# Designing a Minibinder for an Actinomycete Acetyltransferase

The target is an acetyltransferase from Actinomycetes.

Target sequence: MTDETTQVVRNADKSRYDVLYGGELAGFAAYTEVDDQVVFTHTEIDSAFAGKGLGKVLASGALDDVVGRDKVIVPVCPFIVSFVRKTDQYDDHVKWPR

Starting binder: SPEMEALFEEFKDIMVNSGESARDIFDRYRDRFEGEYRLIVDDFIRLHDRTGDDEYVKREVKSFHIDYFLN

Co-folded model of the target and the binder:
């Protein structure tokens, strides 16, 4: 029980990754998936959950899952663009849009 | 930097609330930002250049909380 305060899950029905805080939906990263490309188009954290570092948790959880599914990350929304730019961890799995 | 944080919040408020075009707001604010904030604003400008979609860009600015990058 003790290690479930934050969790990132893929919500395939809504084409997004959700970050849950204490089981409550705190934010999400929406995507469009075409072939092997997962195109991240919009990211938000509910203002009630601001200041908890959940944006970084959401991004890393989502991108780890994309890599684990052997898919390509296409960063479009500026939040994901900024996250990917600040690390080299995902460089081999990223296709930058034009 | 507290100065850049305050400027970013001002920029965000104007993007969401002013009704001005995104281009006009970028023209007014871009060169006032420095460092990482300048890079983030340039990412918004790039999104606007790619899409031509004011409302999409404004939605992304609205949802972008700089504290996402804090641990």
């Amino acid at each position: 029980m003790t290690d479930e305060t934050t969790q990132v899950v893929r919500n395939a029905d809504k084409s997004r990754y959700d970050v849950l805080y204490g089981g409550e939906l705190a934010g999400f990263a929406a995507y469009t998936e075409v072939d092997d490309q997962v195109v991240f188009t919009h990211t938000e954290i509910d203002s009630a959950f601001a200041g908890k570092g959940l944006g970084k948790v959401l991004a890393s959880g989502a991108l780890d899952d994309v890599v684990g599914r052997d898919k390509v990350i296409v960063p479009v929304c500026p939040f994901i663009v900024s996250f990917v730019r600040k690390t080299d961890q995902y460089d081999d799995h990223v296709k930058w849009p034009r | 930097s507290p100065e850049m944080e305050a400027l970013f919040e001002e920029f965000k408020d104007i993007m969401v609330n002013s009704g001005e075009s995104a281009r006009d707001i970028f023209d007014r604010y871009r060169d006032r930002f420095e460092g990482e904030y300048r890079l983030i604003v340039d990412d918004f400008i790039r999104l606007h250049d790619r899409t031509g979609d004011d409302e999409y860009v404004k939605r992304e600015v609205k949802s972008f909380h700089i504290d996402y990058f804090l641990n």

Every structure and binding outcome here comes from computation, and none has been measured.

## Round 1: D67->N

Problem: Is there any predicted binding penalty from D67->N?

Solution: Yes, a penalty is predicted. On binder helix 4, D67 hydrogen bonds to the backbone of target G51, while the neutral asparagine finds no lasting partner. In this pose, the carboxylate seems better able to hold that loop. The starting design remains the current lead.

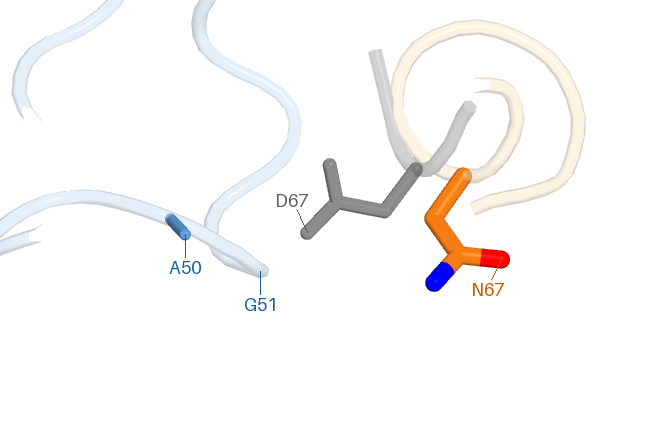
D67->N beside target A50 and G51, with the old side chain gray, the new one orange and target residues blue. Throughout, dashed lines are the polar contacts of just the one model drawn; the description keeps to bonds found in a majority of the models.

## Round 2: D43->S

Problem: What would you expect D43->S to do to binding strength, if anything?

Solution: It is predicted to weaken it. D43, on binder helix 3, rests against target V81, hydrogen bonds to S82 and forms a salt bridge with R85. Serine trades all this for a contact with target P78. Binder R46 gains a hydrogen bond to the backbone of target P97, apparently too little compensation. The current lead stands.

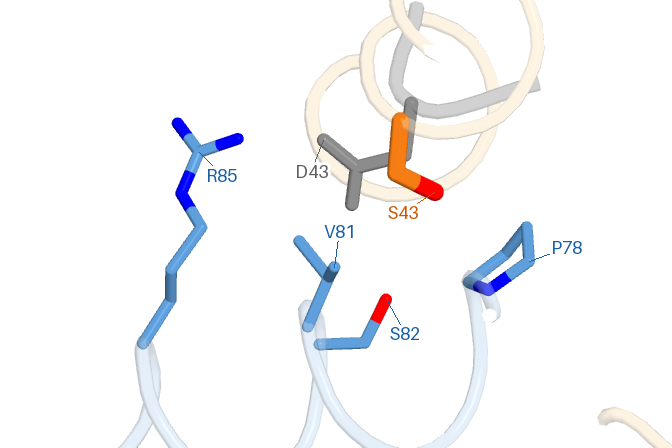
D43->S with target P78, V81, S82 and R85.

## Round 3: D43->T + F69->L

Problem: Would D43->T + F69->L be worth keeping for binding purposes?

Solution: No, predicted binding declines. Threonine touches target P78 and V81 and hydrogen bonds to R85, but cannot pair with its charge. On helix 4, leucine meets target F79 and F83, as phenylalanine does. The missing salt bridge is a plausible cause, though the smaller side chain at 69 may contribute.

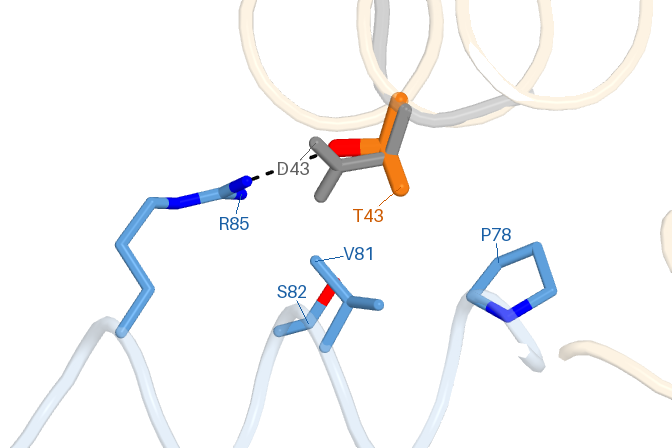
D43->T among target P78, V81, S82 and R85.

## Round 4: R59->T + Y68->W

Problem: True or false: R59->T + Y68->W would outperform the current lead in binding the target.

Solution: False, it is predicted to underperform. On helix 4, the long R59 lies against target H42, which threonine hardly reaches. Tryptophan keeps Y68's contacts with target I45 and G55, but loses the F79 contact and the hydrogen bond to the I45 backbone. Either mutation could be responsible, and a new bond from the binder's N71 backbone to target K56 does not rescue the pair.

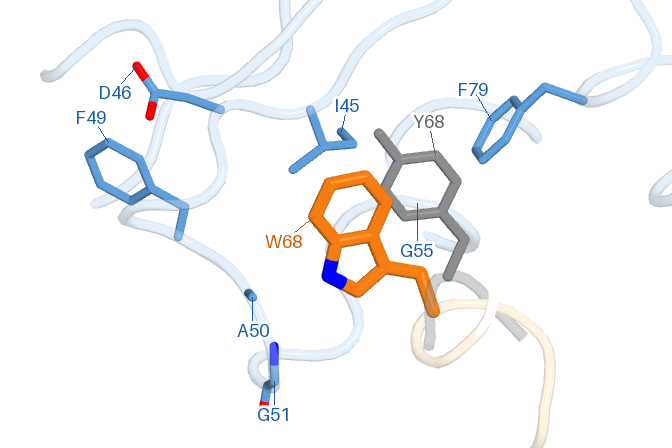
Y68->W with nearby target residues, including I45, G55 and F79.

## Round 5: D43->Y + R50->M

Problem: Does the D43->Y + R50->M variant lose predicted affinity?

Solution: Yes, the predicted loss is large, and the current lead stays. These helix 3 mutations remove the acid that pairs with target R85 and the arginine that touches target P97 and hydrogen bonds to the R98 backbone. The variant cannot be placed reliably on the target, so its new contacts are unknown.

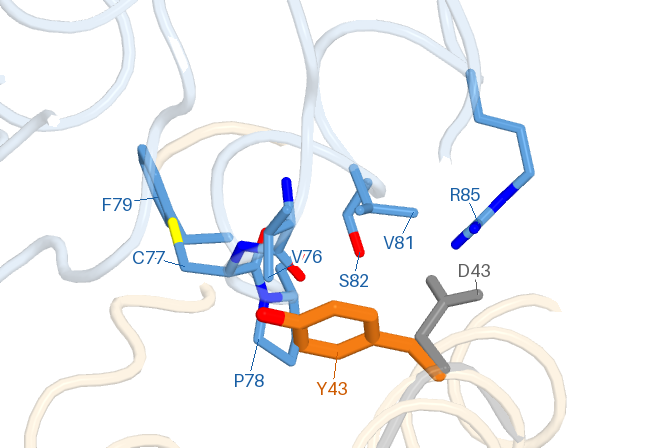
D43->Y overlaid on the earlier design's pose, near target P78, V81, S82 and R85.

## Round 6: S63->I

Problem: Should we expect any binding penalty from S63->I?

Solution: Yes, a heavy one is predicted. S63, on helix 4, hydrogen bonds to the backbone of target T43 and sits against E44. No dependable binding arrangement emerges with isoleucine, whose branched, nonpolar bulk may not fit so near the target strand. Serine stays.

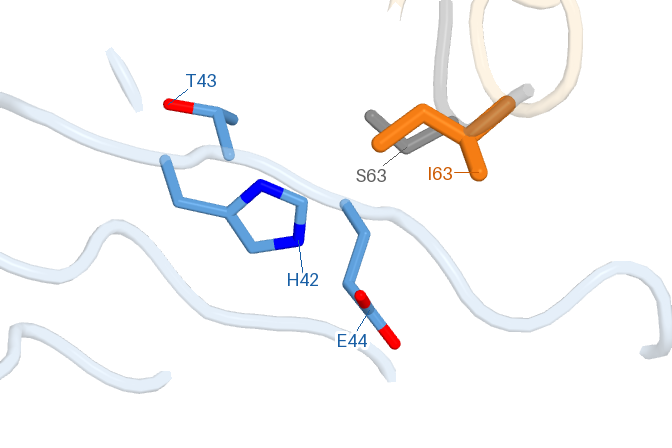
S63->I facing target H42, T43 and E44.

## Round 7: K58->R + I66->R

Problem: What effect on binding, if any, would you expect from K58->R + I66->R?

Solution: It is predicted to strengthen binding, and the variant becomes the current lead. Both sites are on helix 4, and position 58 has no stable target contact before or after. Neither does I66, but the longer, polar R66 reaches target S47 and hydrogen bonds to the I45 backbone.

The binder also shifts. Its F64 now meets target S82, and its D67 touches target E44 and bonds to the I45 backbone, while its D43 loses the hydrogen bond to target S82. The contacts point toward R66, but this round cannot separate the two mutations.

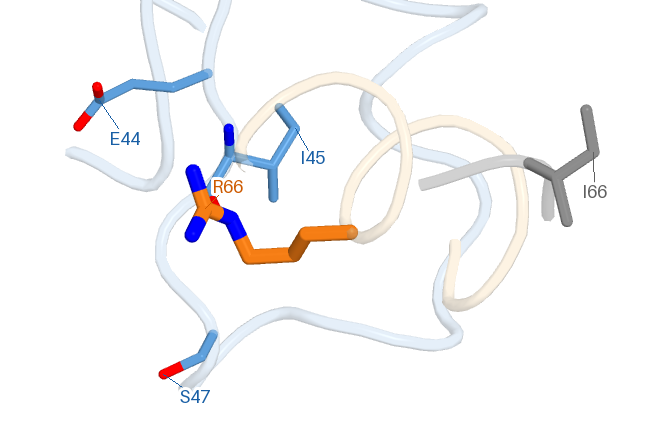
I66->R near target E44, I45 and S47, with the old binder overlaid on the new pose.

## Round 8: R59->S + E60->D

Problem: If we adopted R59->S + E60->D, would it be worth keeping?

Solution: No, predicted binding declines sharply. Binder R59 and E60 both press against target H42 and hydrogen bond to it, and E60 also touches target P78. Shortening both may put the histidine out of reach, even though aspartate keeps the negative charge. The variant's placement is too uncertain to confirm this.

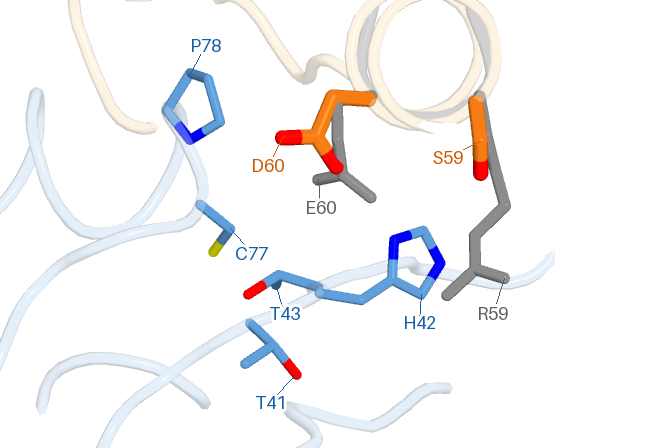
R59->S + E60->D overlaid on the earlier design's pose, near target T41, H42, T43 and P78.

## Round 9: I14->V + D67->N

Problem: True or false: I14->V + D67->N would outperform the current lead.

Solution: True, it is predicted to bind better, and both mutations carry forward. Position 14, on helix 1, makes no lasting target contact either way. N67 keeps aspartate's contact with target F79 and its bond to the I45 backbone, gives up E44, and adds a hydrogen bond to the T43 backbone. Binder N71 gains a backbone-to-backbone bond with target G53, while binder R66 loses its bond to target I45.

Why does this differ from round 1? Position 67 now faces a target strand, where an amide that both donates and accepts hydrogen bonds may fit better. A contribution from V14 cannot be excluded.

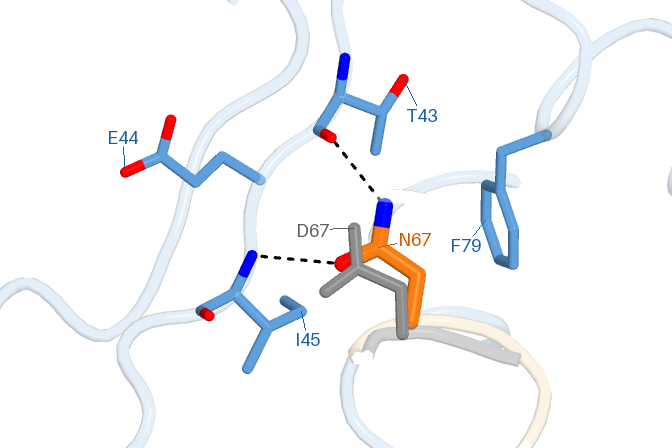
D67->N with target T43, E44, I45 and F79.

## Round 10: L39->D + S63->R

Problem: Is the L39->D + S63->R variant expected to lose affinity?

Solution: Yes, computed affinity falls steeply, and neither mutation is kept. In the current lead, L39 on helix 3 leans on target R85, and binder S63 bonds to the backbone of target T43. The variant has no trustworthy pose. Crowding at 63 would agree with round 6, but losing the leucine could also matter.

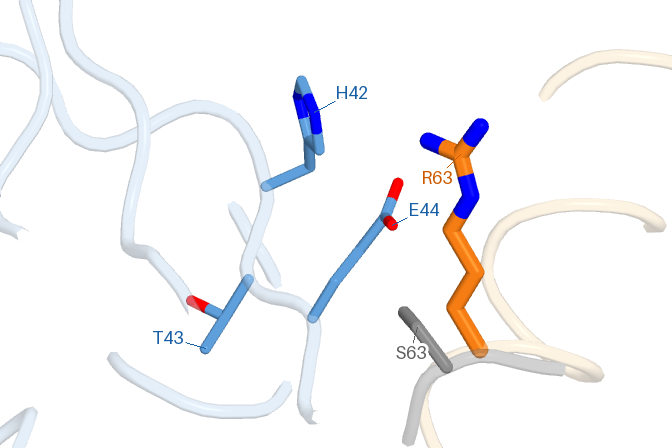
S63->R beside target H42, T43 and E44.

## Round 11: R66->I

Problem: Does R66->I carry any predicted binding penalty?

Solution: Yes, a large one is predicted. The arginine's contact with target S47 disappears, and isoleucine forms nothing lasting in its place. Binder N67 also loses its bonds to the target's T43 and I45 backbone and its contact with F79. This reversal isolates position 66 and suggests that arginine helps hold its neighbor against the strand. R66 stays.

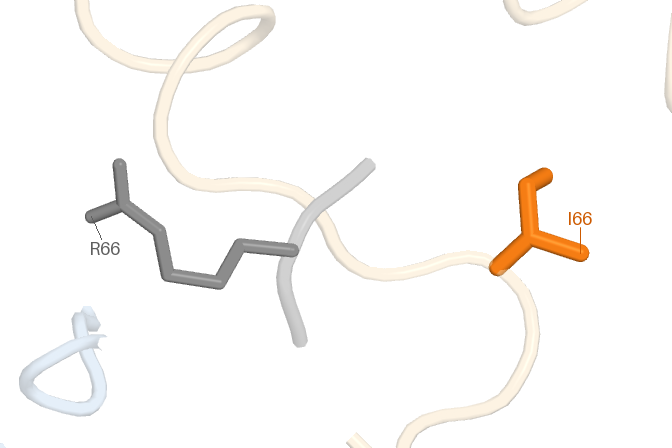
R66->I with the old binder overlaid on the new pose and no target residue near enough to draw.

## Round 12: F44->H

Problem: How would you expect F44->H to affect binding, if at all?

Solution: It is predicted to strengthen it, so H44 joins the current lead. At this helix 3 position, both rings lie against target P78. Histidine is smaller and more polar, but the contacts do not explain its advantage.

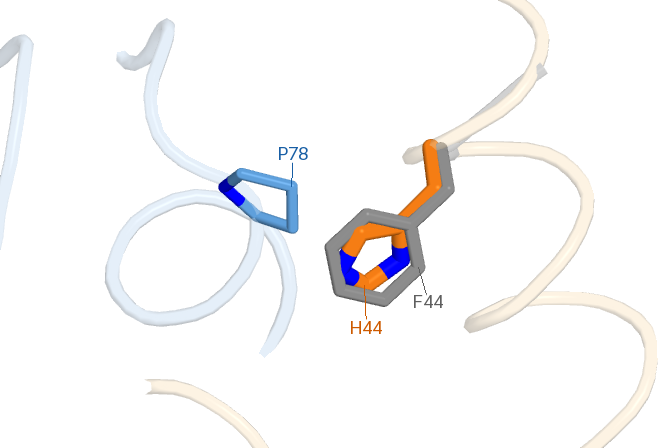
F44->H next to target P78.

## Round 13: D43->A

Problem: Is D43->A worth adopting for the sake of binding?

Solution: No, predicted binding drops greatly. Alanine still touches target V81 and adds P78, but the salt bridge to R85 is gone. Every replacement tried at 43 removes the negative charge and appears in a poorer design, which suggests that packing cannot substitute for it.

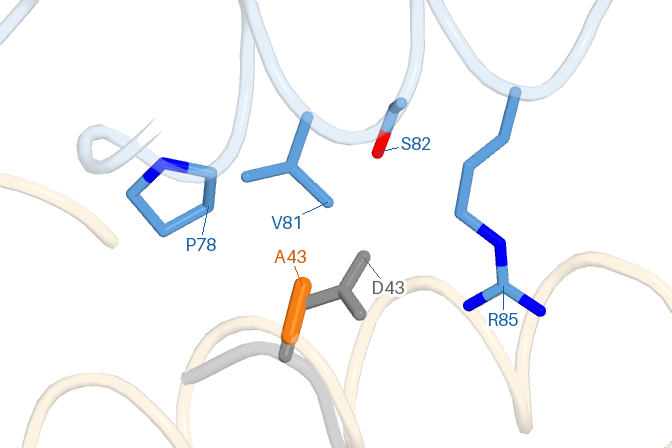
D43->A with target P78, V81, S82 and R85.

## Round 14: R46->F

Problem: True or false: R46->F would beat the current lead at binding the target.

Solution: False, it is predicted to fall far short. R46, on helix 3, sits close to the similarly charged target R85, so removing its charge might seem helpful. Yet the phenylalanine variant settles into no reliable pose, and the contacts do not tell us why.

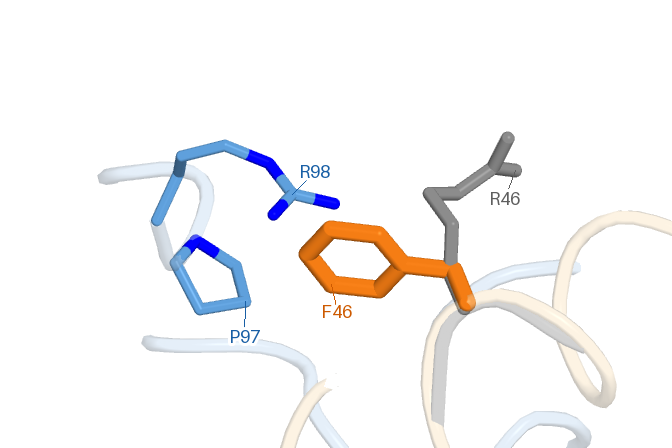
R46->F overlaid on the earlier design's pose, near target P97 and R98.

## Round 15: R50->Y

Problem: Does the R50->Y variant give up any modelled affinity?

Solution: Yes, modelled affinity is far lower, so R50 stays. Arginine lies against target P97, whereas tyrosine meets R98 instead. A rigid ring may suit this terminal loop less well than a flexible, charged chain, though the exchange of contacts hardly explains so large an effect.

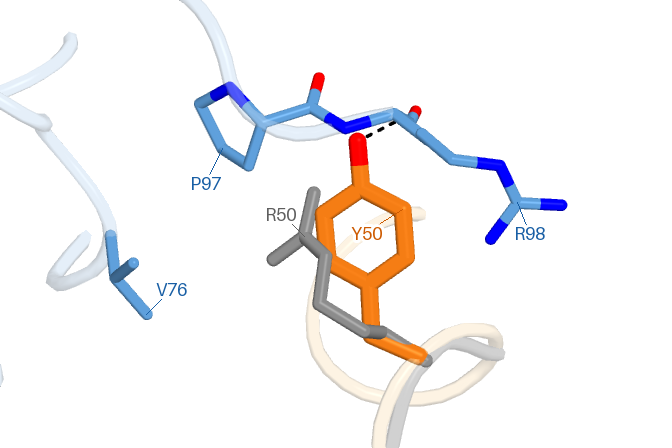
R50->Y with target V76, P97 and R98.

## Round 16: N71->Y

Problem: Would you predict any binding penalty from N71->Y?

Solution: Yes, a penalty is predicted. The binder's terminal N71 touches target G53 and hydrogen bonds to the backbone of G53, L54 and G55. Tyrosine instead rests against target K56 and F79. A compact amide seems the better match for the exposed backbone where this target helix begins, and N71 is retained.

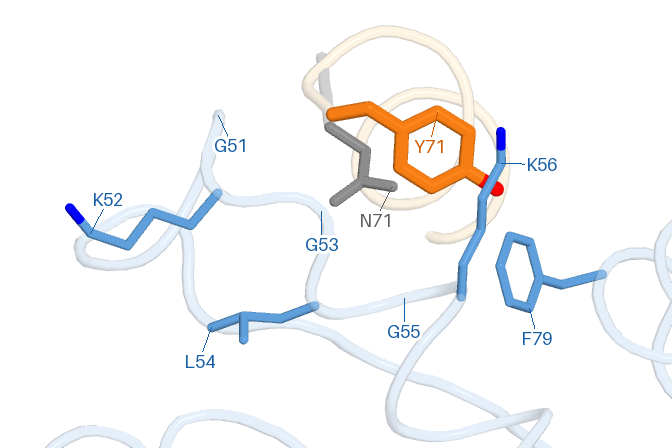
N71->Y near target G53, L54, G55, K56 and F79.

## Round 17: S63->I

Problem: What would you expect S63->I to do to binding in the current lead?

Solution: It is predicted to weaken it greatly, as in round 6. Serine now only grazes target H42 and T43, and isoleucine makes fuller contact with H42 and E44. Elsewhere, however, binder E60, Y68 and N71 lose their packing against target P78, F79 and G53, respectively. Extra bulk here appears to unseat the helix, so serine stays.

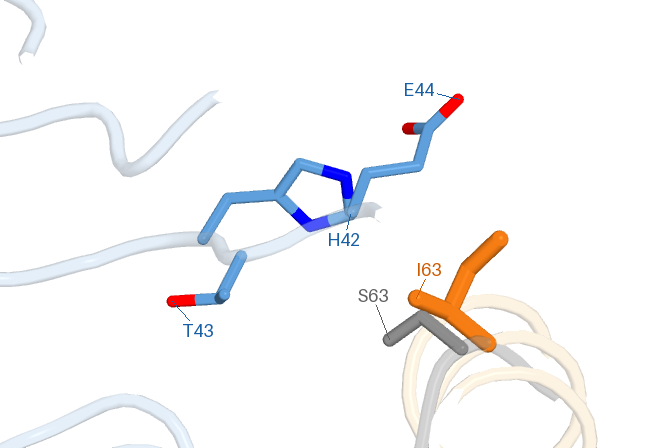
S63->I alongside target H42, T43 and E44.

## Round 18: I40->N + R59->Y

Problem: If I40->N + R59->Y were adopted, would it deserve to stay?

Solution: No, predicted binding declines severely. I40, on helix 3, only brushes target S82 and R85, while binder R59 lies against target H42. The variant's position is unresolved. A polar residue at 40 might disturb the binder's own packing, or tyrosine might fit poorly beside H42, and we cannot tell which.

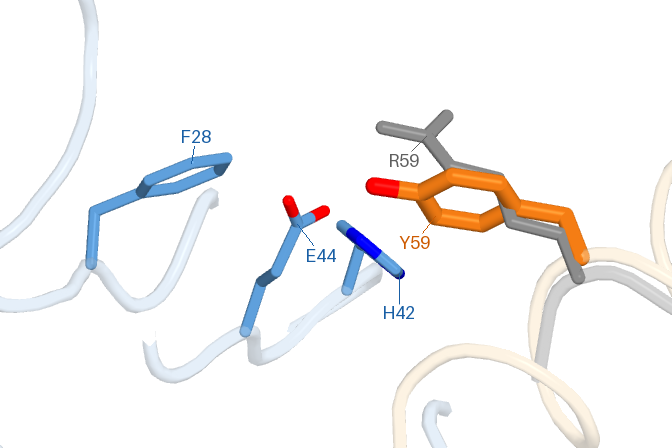
R59->Y overlaid on the earlier design's pose, near target F28, H42 and E44.

## Round 19: L39->Q

Problem: Does the L39->Q variant lose predicted affinity for the target?

Solution: No, predicted affinity is about the same. Glutamine rests against target R85 as leucine does, so this contact apparently need not come from a fully hydrophobic side chain. With no clear gain, the current lead keeps L39.

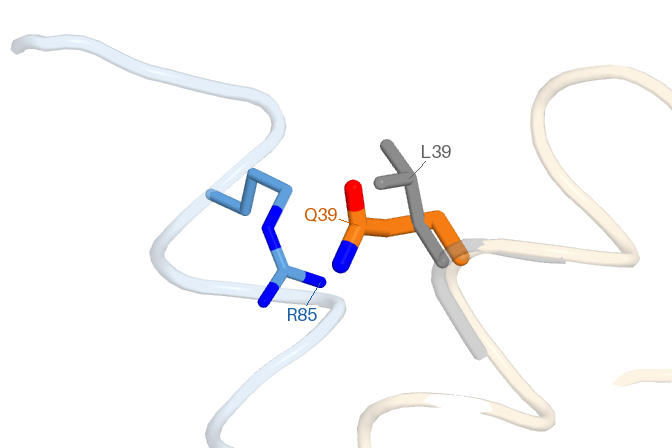
L39->Q beside target R85.

## What this target wants from a binder

The best design is the lead from round 12, carrying I14->V + F44->H + K58->R + I66->R + D67->N. It is predicted to bind far better than the start, with a confidently modelled interface.

Final binder: SPEMEALFEEFKDVMVNSGESARDIFDRYRDRFEGEYRLIVDDHIRLHDRTGDDEYVRREVKSFHRNYFLN

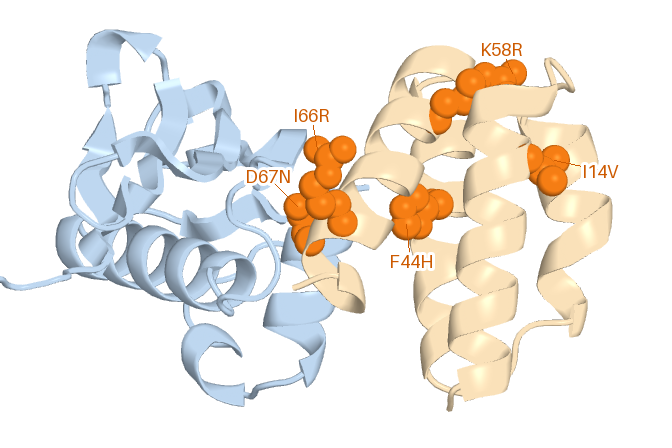
The final complex, with the target pale blue, the binder pale orange and side chains that differ from the start as orange spheres.

On binder helix 3, the predictions favor acids facing the target's basic residues: D43 pairs with target R85, and the untested E36 with target K86. Binder H44, L47 and, from helix 4, F64 gather around target P78, with histidine preferred to phenylalanine at 44. Arginine is favored over the aromatics tried at 46 and 50, while 39 accepts leucine or glutamine.

Along helix 4 and the tail, the predictions favor polar side chains that meet exposed target backbone. Binder N67 bonds to target T43 and I45, apparently supported by binder R66, and binder N71 bonds to target G53 through G55. The long R59 and E60 are best kept against target H42, although they are changed only in paired mutations, and position 63 is best kept small.

The predictions argue against neutralizing 43, enlarging 63, returning 66 to isoleucine or trading the hydrogen bonds at 71 for aromatic packing. They also suggest revisiting a mutation once the pose shifts, since asparagine at 67 is a setback in the starting design and part of an improvement later.